# Mutations in a nanobody designed against a bacterial STAS/SEC14 domain-containing protein

The nanobody covers a patch of helices and loops on its target, a bacterial STAS/SEC14 domain-containing protein. The patch combines a tryptophan and other nonpolar side chains with charged loop residues and backbone groups available for hydrogen bonding. All structures and effects described here come from computational prediction, and none has been measured.

Target sequence: MLTTITNLPDNIVGVSATGKVTAQDYERVLIPLIEEKLKRHKKLSCLYQLGPDFEGFEPAALWNDASIGMRHPFSWTRIACVTDVDWIFNTTKAFGFLSAGHMRVFRNAELEAATKWIIEAD

Starting nanobody sequence: QLQLVESGGGLVQAGGSLRLSCTASGFTPIMGWFRQGPGKEREFVASIVSIGDVTYYADSVKGRFTISRDNAKNTLYLQMNSLKSEDTAVYYCATPREYPPNIRKESNYGYWGKGTRVTVSS

Here is the predicted structure of the unmutated complex.
């Protein structure tokens, strides 16, 4: 399940994951949120938190995630992923290295630092 | 329907080397090797995440076994060096049903090959 993180600047897409993240979470929450904000902003930043109750991704959700990147490849200023899941942390760290630092990964204990870093992109 | 086919098993002398292969019929971003020795429960050996080549190993094989993949061929490899009699097992290729937090846990894997037998003679 994805829920919106409140009290962020309007150009920041903030979501928090609990339980299993599904294709429907992307279709009903994340994609509409991004598309609506892109009507008001040329570029967005993203704070994507996989909280302590996160239980994994449905395979179709990862397909929807990739399709967002393909449709909006130049719309992102910064992307912060927050997770304590080792394989996600290490995979995102490797991918972030290739992105020249536009994507970073943080632990949940570092959520405040992740939020500060995302806000600085304004 | 996802299919996984292992090959490369056989008889090898202790201290020798063997390379296992597993060909997947479709895209599988997380793959793992498990093994079941005589009279034992099936146990984790190694896993890999295709993005960033993030790998994990059981302590009993770390430094001796190397997991790798060829994405163009949809093929997973397990290079087994310095083989011991304790490595005698049926080796299984597997992939998770979903993208779980723990990719070392057998119960998170839902698609399995039929296995390939490795016998290490003393």
């Amino acid at each position: 399940m994805l829920t919106t993180i409140t009290n962020l600047p309007d150009n920041i897409v903030g979501v928090s994951a609990t339980g299993k993240v599904t294709a429907q979470d992307y279709e009903r929450v994340l994609i509409p949120l991004i598309e609506e904000k892109l009507k008001r902003h040329k570029k967005l930043s993203c704070l994507y938190q996989l909280g302590p109750d996160f239980e994994g991704f449905e395979p179709a959700a990862l397909w929807n995630d990739a399709s967002i990147g393909m449709r909006h490849p130049f719309s992102w200023t910064r992307i912060a992923c927050v997770t304590d899941v080792d394989w996600i942390f290490n995979t995102t760290k490797a991918f972030g290295f290739l992105s020249a630092g536009h994507m970073r990964v943080f632990r949940n204990a570092e959520l405040e630092a992740a939020t500060k870093w995302i806000i600085e992109a304004d | 329907q996802l299919q996984l086919v292992e090959s490369g098993g056989g008889l090898v002398q202790a201290g020798g080397s063997l390379r296992l292969s597993c060909t997947a019929s479709g895209f599988t971003p997380i793959m793992g090797w498990f093994r079941q020795g005589p009279g034992k429960e099936r146990e984790f050996v190694a896993s890999i995440v295709s993005i960033g080549d993030v790998t994990y190993y059981a302590d009993s094989v770390k430094g001796r076994f190397t997991i790798s993949r060829d994405n163009a061929k949809n093929t997973l490899y397990l290079q087994m060096n310095s083989l011991k009699s304790e490595d005698t097992a049926v080796y299984y290729c597997a992939t998770p049903r979903e993208y779980p937090p723990n990719i070392r846990k057998e119960s998170n894997y839902g698609y399995w090959g039929k296995g390939t037998r490795v016998t290490v003679s003393s």

Residues are numbered sequentially along each chain, without an antibody numbering scheme. In the starting model, all three binding loops (CDR1 to CDR3) reach target Trp87. Binder Tyr56 also lies against this ring and hydrogen bonds to target Asn90 and the backbone of Asp86 and Trp87. Each variant mutates the nanobody and is compared with the parent sequence, the best design at that point.

1. Arg97Val, in CDR3, lowers computed binding. The arginine only grazes target Pro59, yet the valine variant cannot be placed reliably on the target. So small a contact does not explain the loss, though a side chain that branches next to the backbone may disturb the loop.

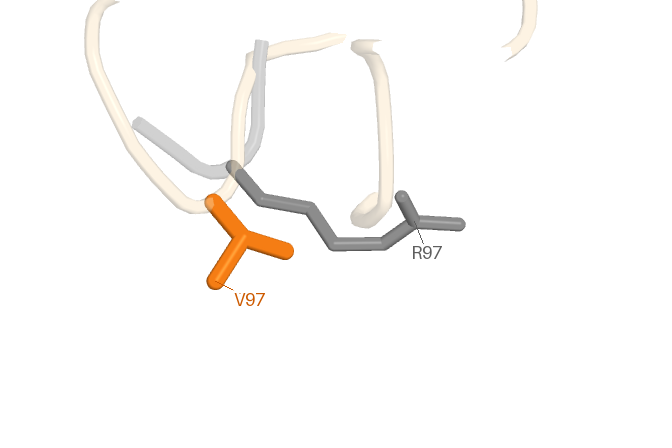
Arg97Val is shown with the old side chain in gray and the new one in orange, with no target residue (blue in other close-ups) near enough to be drawn. Dashes in these pictures mark polar contacts in a single prediction; the discussion ignores those that don't recur across predictions.

2. Pro29Leu, in CDR1, raises computed binding and enters the parent sequence. Proline has no consistent contact with the target, whereas leucine reaches target Trp87. The longer nonpolar side chain probably buries more of the indole ring.

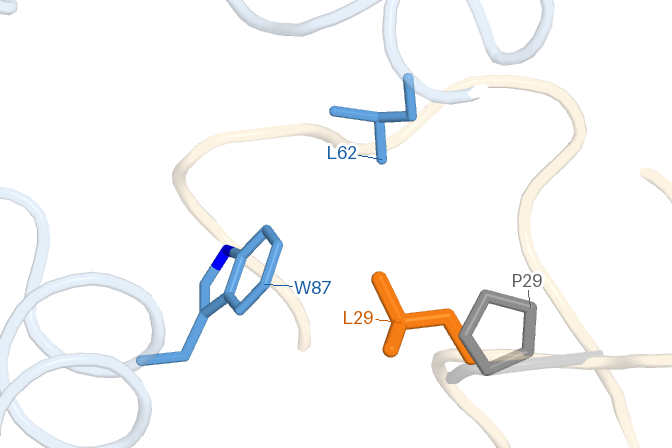
Pro29Leu is shown with target Leu62 and Trp87.

3. The CDR3 variant Ile103Arg is predicted to bind far more weakly. Isoleucine rests against target Trp87, and with arginine the model finds no dependable binding arrangement. A long, charged side chain is likely a poor substitute in this nonpolar contact.

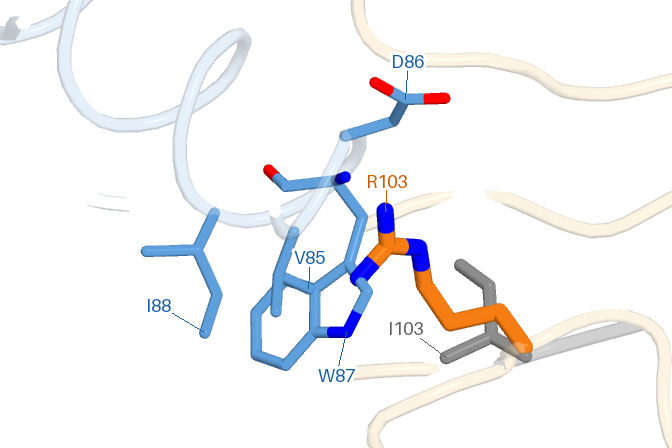
Ile103Arg is overlaid on the parent's pose, beside target Val85, Asp86, Trp87 and Ile88.

4. With Pro101Ser, also in CDR3, computed binding goes down sharply. Proline fits against target Phe54, Glu55 and Val85, while the serine variant has no well-defined position. Serine gives up both the ring's nonpolar surface and its restraint on the backbone, and either loss could matter.

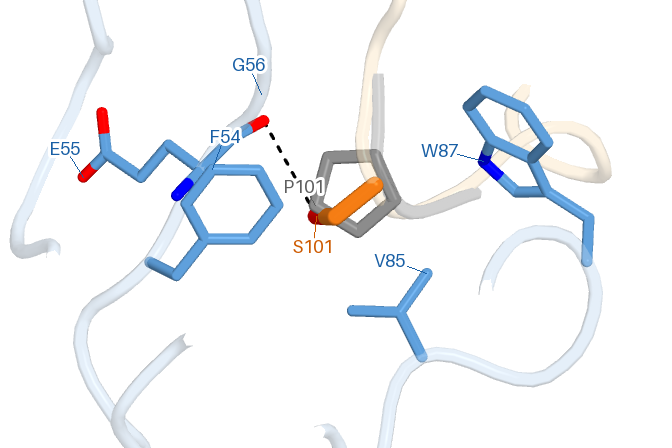
Pro101Ser is shown with target Phe54, Glu55, Gly56, Val85 and Trp87.

5. Val49Asn, in CDR2, causes a large drop in computed binding. Valine contacts target Trp87 and Thr91 in the parent, and the mutated complex is too uncertain to assign contacts. Asparagine is similar in size, so the cost of burying a polar amide is a plausible cause.

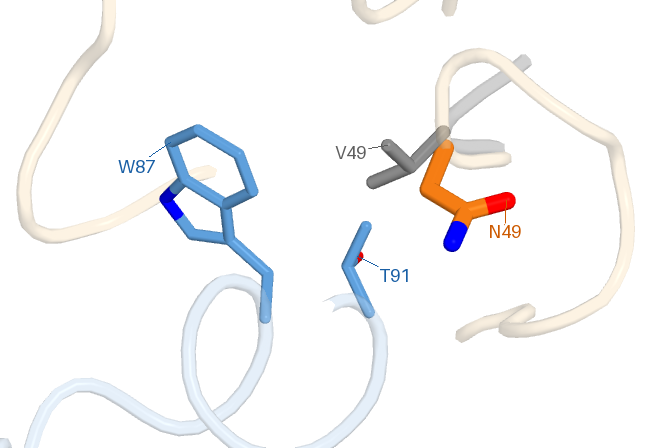
Val49Asn is overlaid on the parent's pose, beside target Trp87 and Thr91.

6. Ile30Phe and Tyr99Val together send computed binding far down. In the parent, binder Ile30 touches target Trp87, while binder Tyr99 lies against target Phe57, Pro59, Leu62 and Trp87 and shares a backbone hydrogen bond with Phe57. The variant does not dock convincingly. Crowding in CDR1 and loss of the CDR3 aromatic ring are both possible causes, which this pair cannot separate.

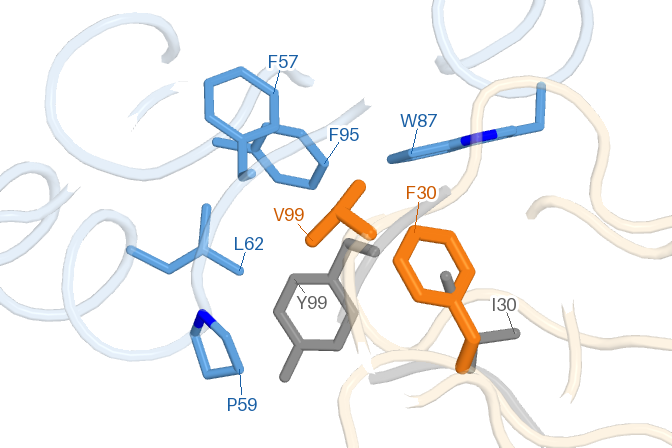
Ile30Phe and Tyr99Val are shown with target Phe57, Pro59, Leu62, Trp87 and Phe95.

7. The Pro101Met variant is predicted to bind much more weakly. Proline's contacts with target Phe54, Glu55 and Val85 give way to an ill-defined complex. Methionine is nonpolar but flexible, which suggests that hydrophobicity alone cannot replace the compact ring.

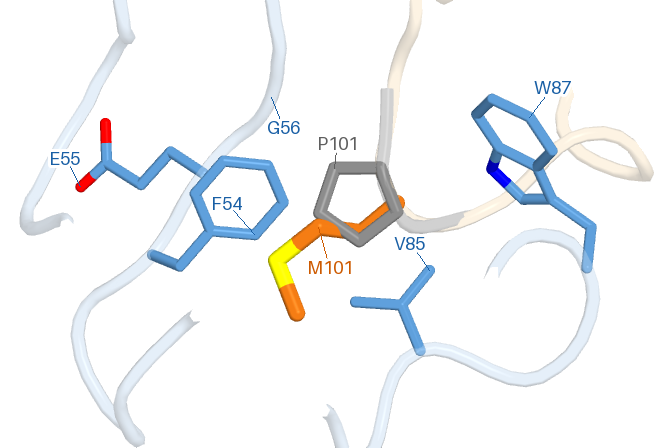
Pro101Met is shown with target Phe54, Glu55, Gly56, Val85 and Trp87.

8. Arg97Gln leaves computed binding essentially unchanged, and the parent keeps arginine. Glutamine brushes target Pro59 just as arginine does. The positive charge therefore seems dispensable, and the earlier loss with valine may reflect shape or polarity.

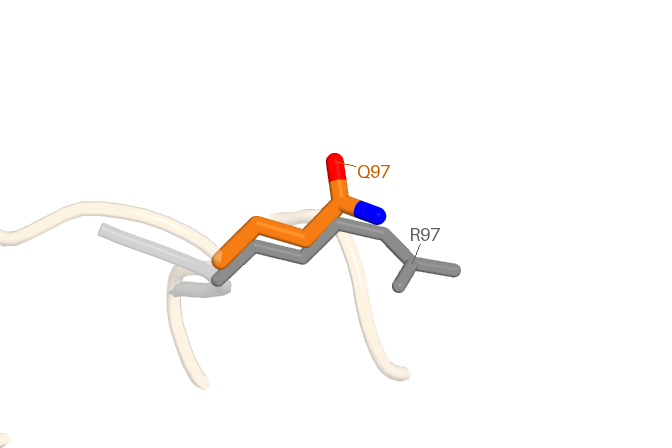
Arg97Gln is shown with no target residue close enough to be drawn.

9. Combining Ile30Val with Pro101Trp greatly lowers computed binding. The original residues contact target Trp87 and the target's Phe54, Glu55 and Val85 patch, respectively, and the variant has no reliable placement. Tryptophan may be too bulky here, but the shorter side chain at binder position 30 could also contribute.

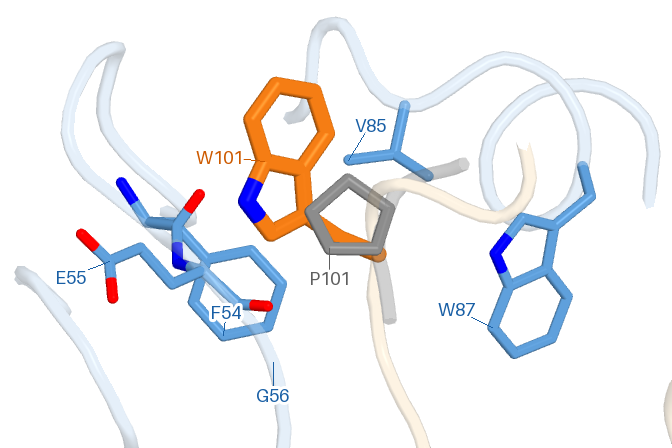
Pro101Trp is shown with target Phe54, Glu55, Gly56, Val85 and Trp87.

10. Computed binding goes down with Pro101Leu. Leucine meets the same target residues as proline, Phe54, Glu55 and Val85, so no missing contact accounts for the decline. Taken with the serine and methionine variants, this suggests that proline's shape or stiffness helps CDR3 fit.

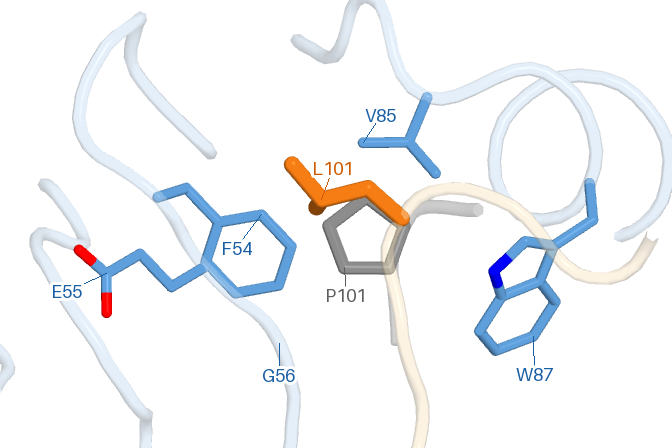
Pro101Leu is shown with target Phe54, Glu55, Gly56, Val85 and Trp87.

11. The Ile30Leu variant is predicted to bind more weakly. Both isomers sit against target Trp87, leaving no obvious difference in contacts. Isoleucine's branching may simply match the space beside the ring more closely.

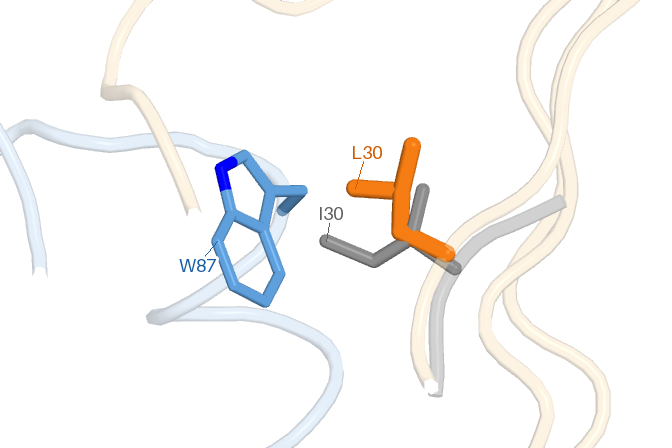
Ile30Leu is shown with target Trp87.

12. With Gly52Ala in CDR2 and Glu106Ile in CDR3, computed binding goes up, and both mutations are carried forward. Glycine only skims target Ala94, whereas alanine settles against target Thr91 on the same helix. Neither residue at binder position 106 makes a lasting target contact. The added methyl group offers a plausible explanation, but neither mutation is tested alone.

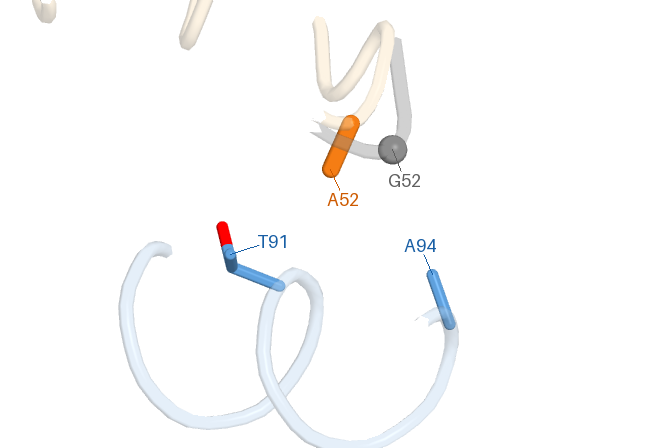
Gly52Ala is shown with target Thr91 and Ala94.

13. Pro100Met, in CDR3, lowers computed binding. Methionine preserves the hydrogen bond from the binder backbone to target Trp87 and adds a contact with target Glu55. The loss of proline's rigidity may outweigh that extra packing.

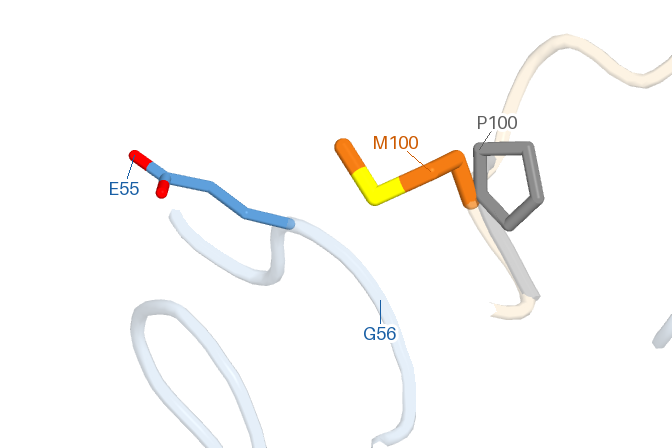
Pro100Met is shown with target Glu55 and Gly56.

14. The CDR2 variant Val54Gln is predicted to bind far more weakly. Glutamine still touches target Asn90, as valine does, but nearby binder Tyr56 loses its hydrogen bond to the backbone of target Asp86. The longer polar side chain may shift how this part of the nanobody sits on the helix.

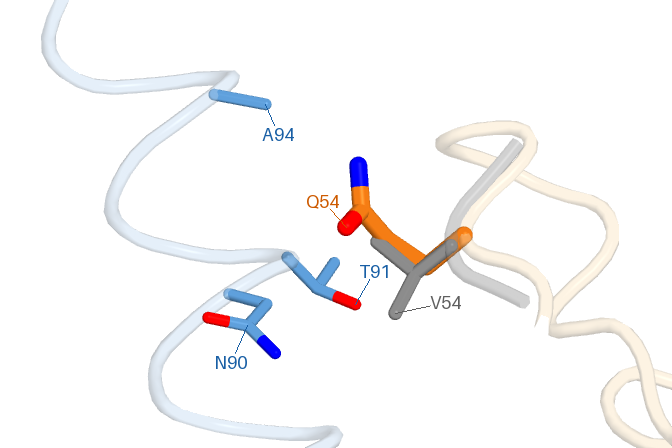
Val54Gln is shown with target Asn90, Thr91 and Ala94.

15. The CDR3 variant Glu98Tyr is predicted to bind more tightly and becomes the parent sequence. Glutamate lies against target Lys20 and forms a salt bridge with it. Tyrosine gives up the charge pairing but keeps the contact and extends to target Phe57 and Glu58. Broader packing may be worth more than the salt bridge, and removing a negative charge near target Glu58 could also help.

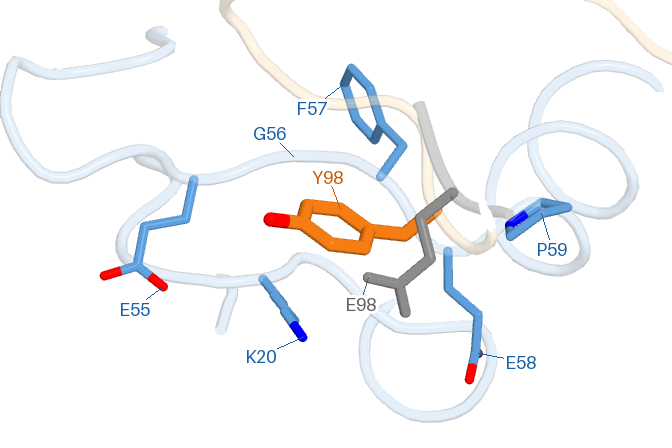
Glu98Tyr is shown with target Lys20 and the stretch from Glu55 to Pro59.

16. Computed binding falls steeply when Tyr98Ile is paired with Tyr99Ala. Isoleucine retains target Glu58 but loses Lys20 and Phe57. Alanine keeps the backbone hydrogen bond to target Phe57 and contacts with Phe57 and Trp87, but no longer reaches Pro59 or Leu62. A new contact between binder Tyr56 and target Asp86 does not compensate. Lost aromatic packing is the likely cause, although each mutation's share is unknown.

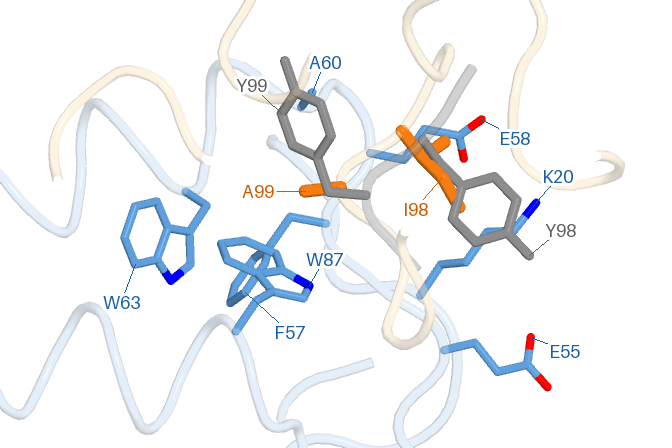
Tyr98Ile and Tyr99Ala are shown with target Lys20, Glu55, Phe57, Glu58, Ala60, Trp63 and Trp87.

17. A variant carrying Tyr99Leu and Ile103Met is predicted to bind much more weakly. Both original residues touch target Trp87, and the tyrosine also spans target Phe57, Pro59 and Leu62. No trustworthy complex emerges after the mutations. Both replacements are nonpolar, so shape probably matters at one or both positions.

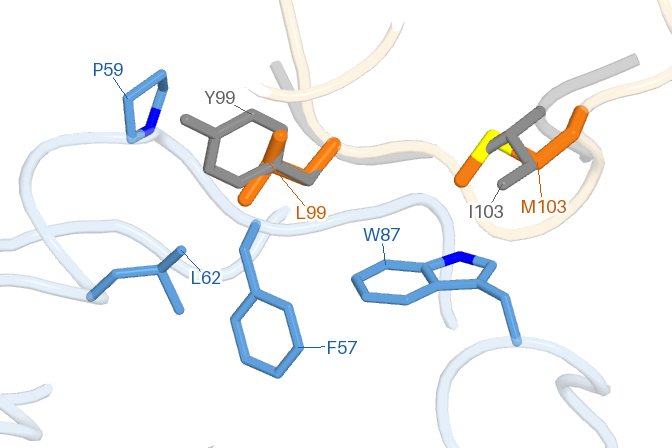
Tyr99Leu and Ile103Met are shown with target Phe57, Pro59, Leu62 and Trp87.

18. Tyr98Gly brings computed binding down. Tyrosine's packing against target Lys20, Phe57 and Glu58 gives way to glancing contacts with Phe57, Glu58 and Pro59. Binder Pro101 gains a contact with target Gly56 and a backbone hydrogen bond to target Trp87, but these apparently do not make up for the missing ring.

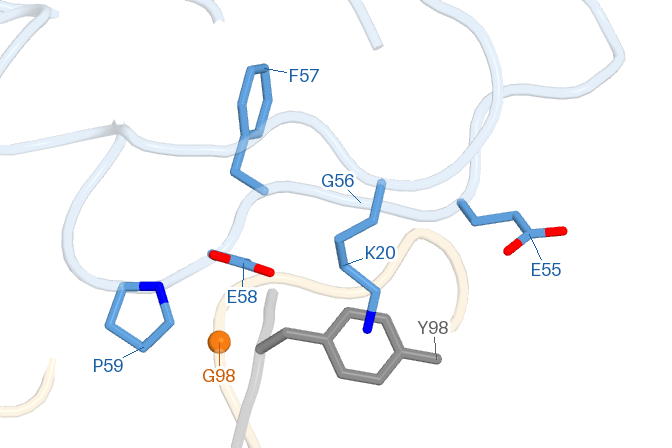
Tyr98Gly is shown with target Lys20 and the stretch from Glu55 to Pro59.

The best design overall is variant 15, which carries Pro29Leu, Gly52Ala, Glu98Tyr and Glu106Ile. It is predicted to bind far more tightly than the starting nanobody, and its interface is modelled with moderate confidence.

Final nanobody sequence: QLQLVESGGGLVQAGGSLRLSCTASGFTLIMGWFRQGPGKEREFVASIVSIADVTYYADSVKGRFTISRDNAKNTLYLQMNSLKSEDTAVYYCATPRYYPPNIRKISNYGYWGKGTRVTVSS

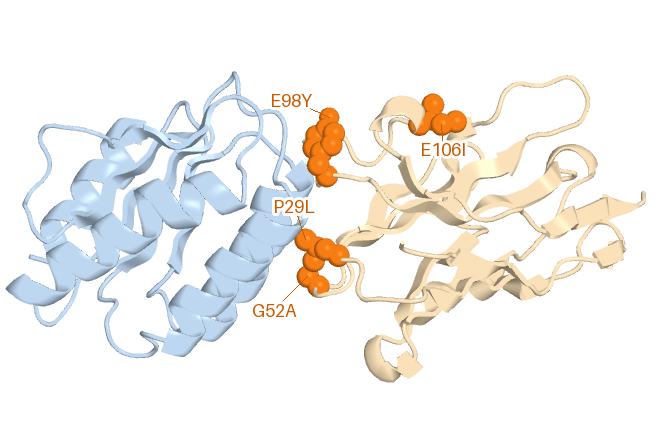
The whole final complex is shown with the target in pale blue, the binder in pale orange and the side chains that differ from the start as orange spheres.

For this target, the predictions favor a binder that surrounds target Trp87 with closely fitting nonpolar and aromatic side chains, here Leu29, Ile30, Val49, Tyr56, Tyr99 and Ile103. Along the target helix, they favor compact aliphatic residues, with binder Val54 against target Asn90 and, less certainly, binder Ala52 against target Thr91. Binder Ile51 meets target Phe95 and binder Tyr56 supplies hydrogen bonds, although neither is tested by mutation.

In CDR3, the predictions favor tyrosines at positions 98 and 99 to cover target Lys20, Phe57, Glu58, Pro59 and Leu62, followed by prolines at 100 and 101, which probably stiffen the loop. They disfavor putting polar or charged groups at binder positions 49, 54 and 103, shrinking the CDR3 tyrosines, or replacing either proline. Even a change as conservative as Ile30Leu lowers computed binding, so side-chain shape appears to matter along with hydrophobicity.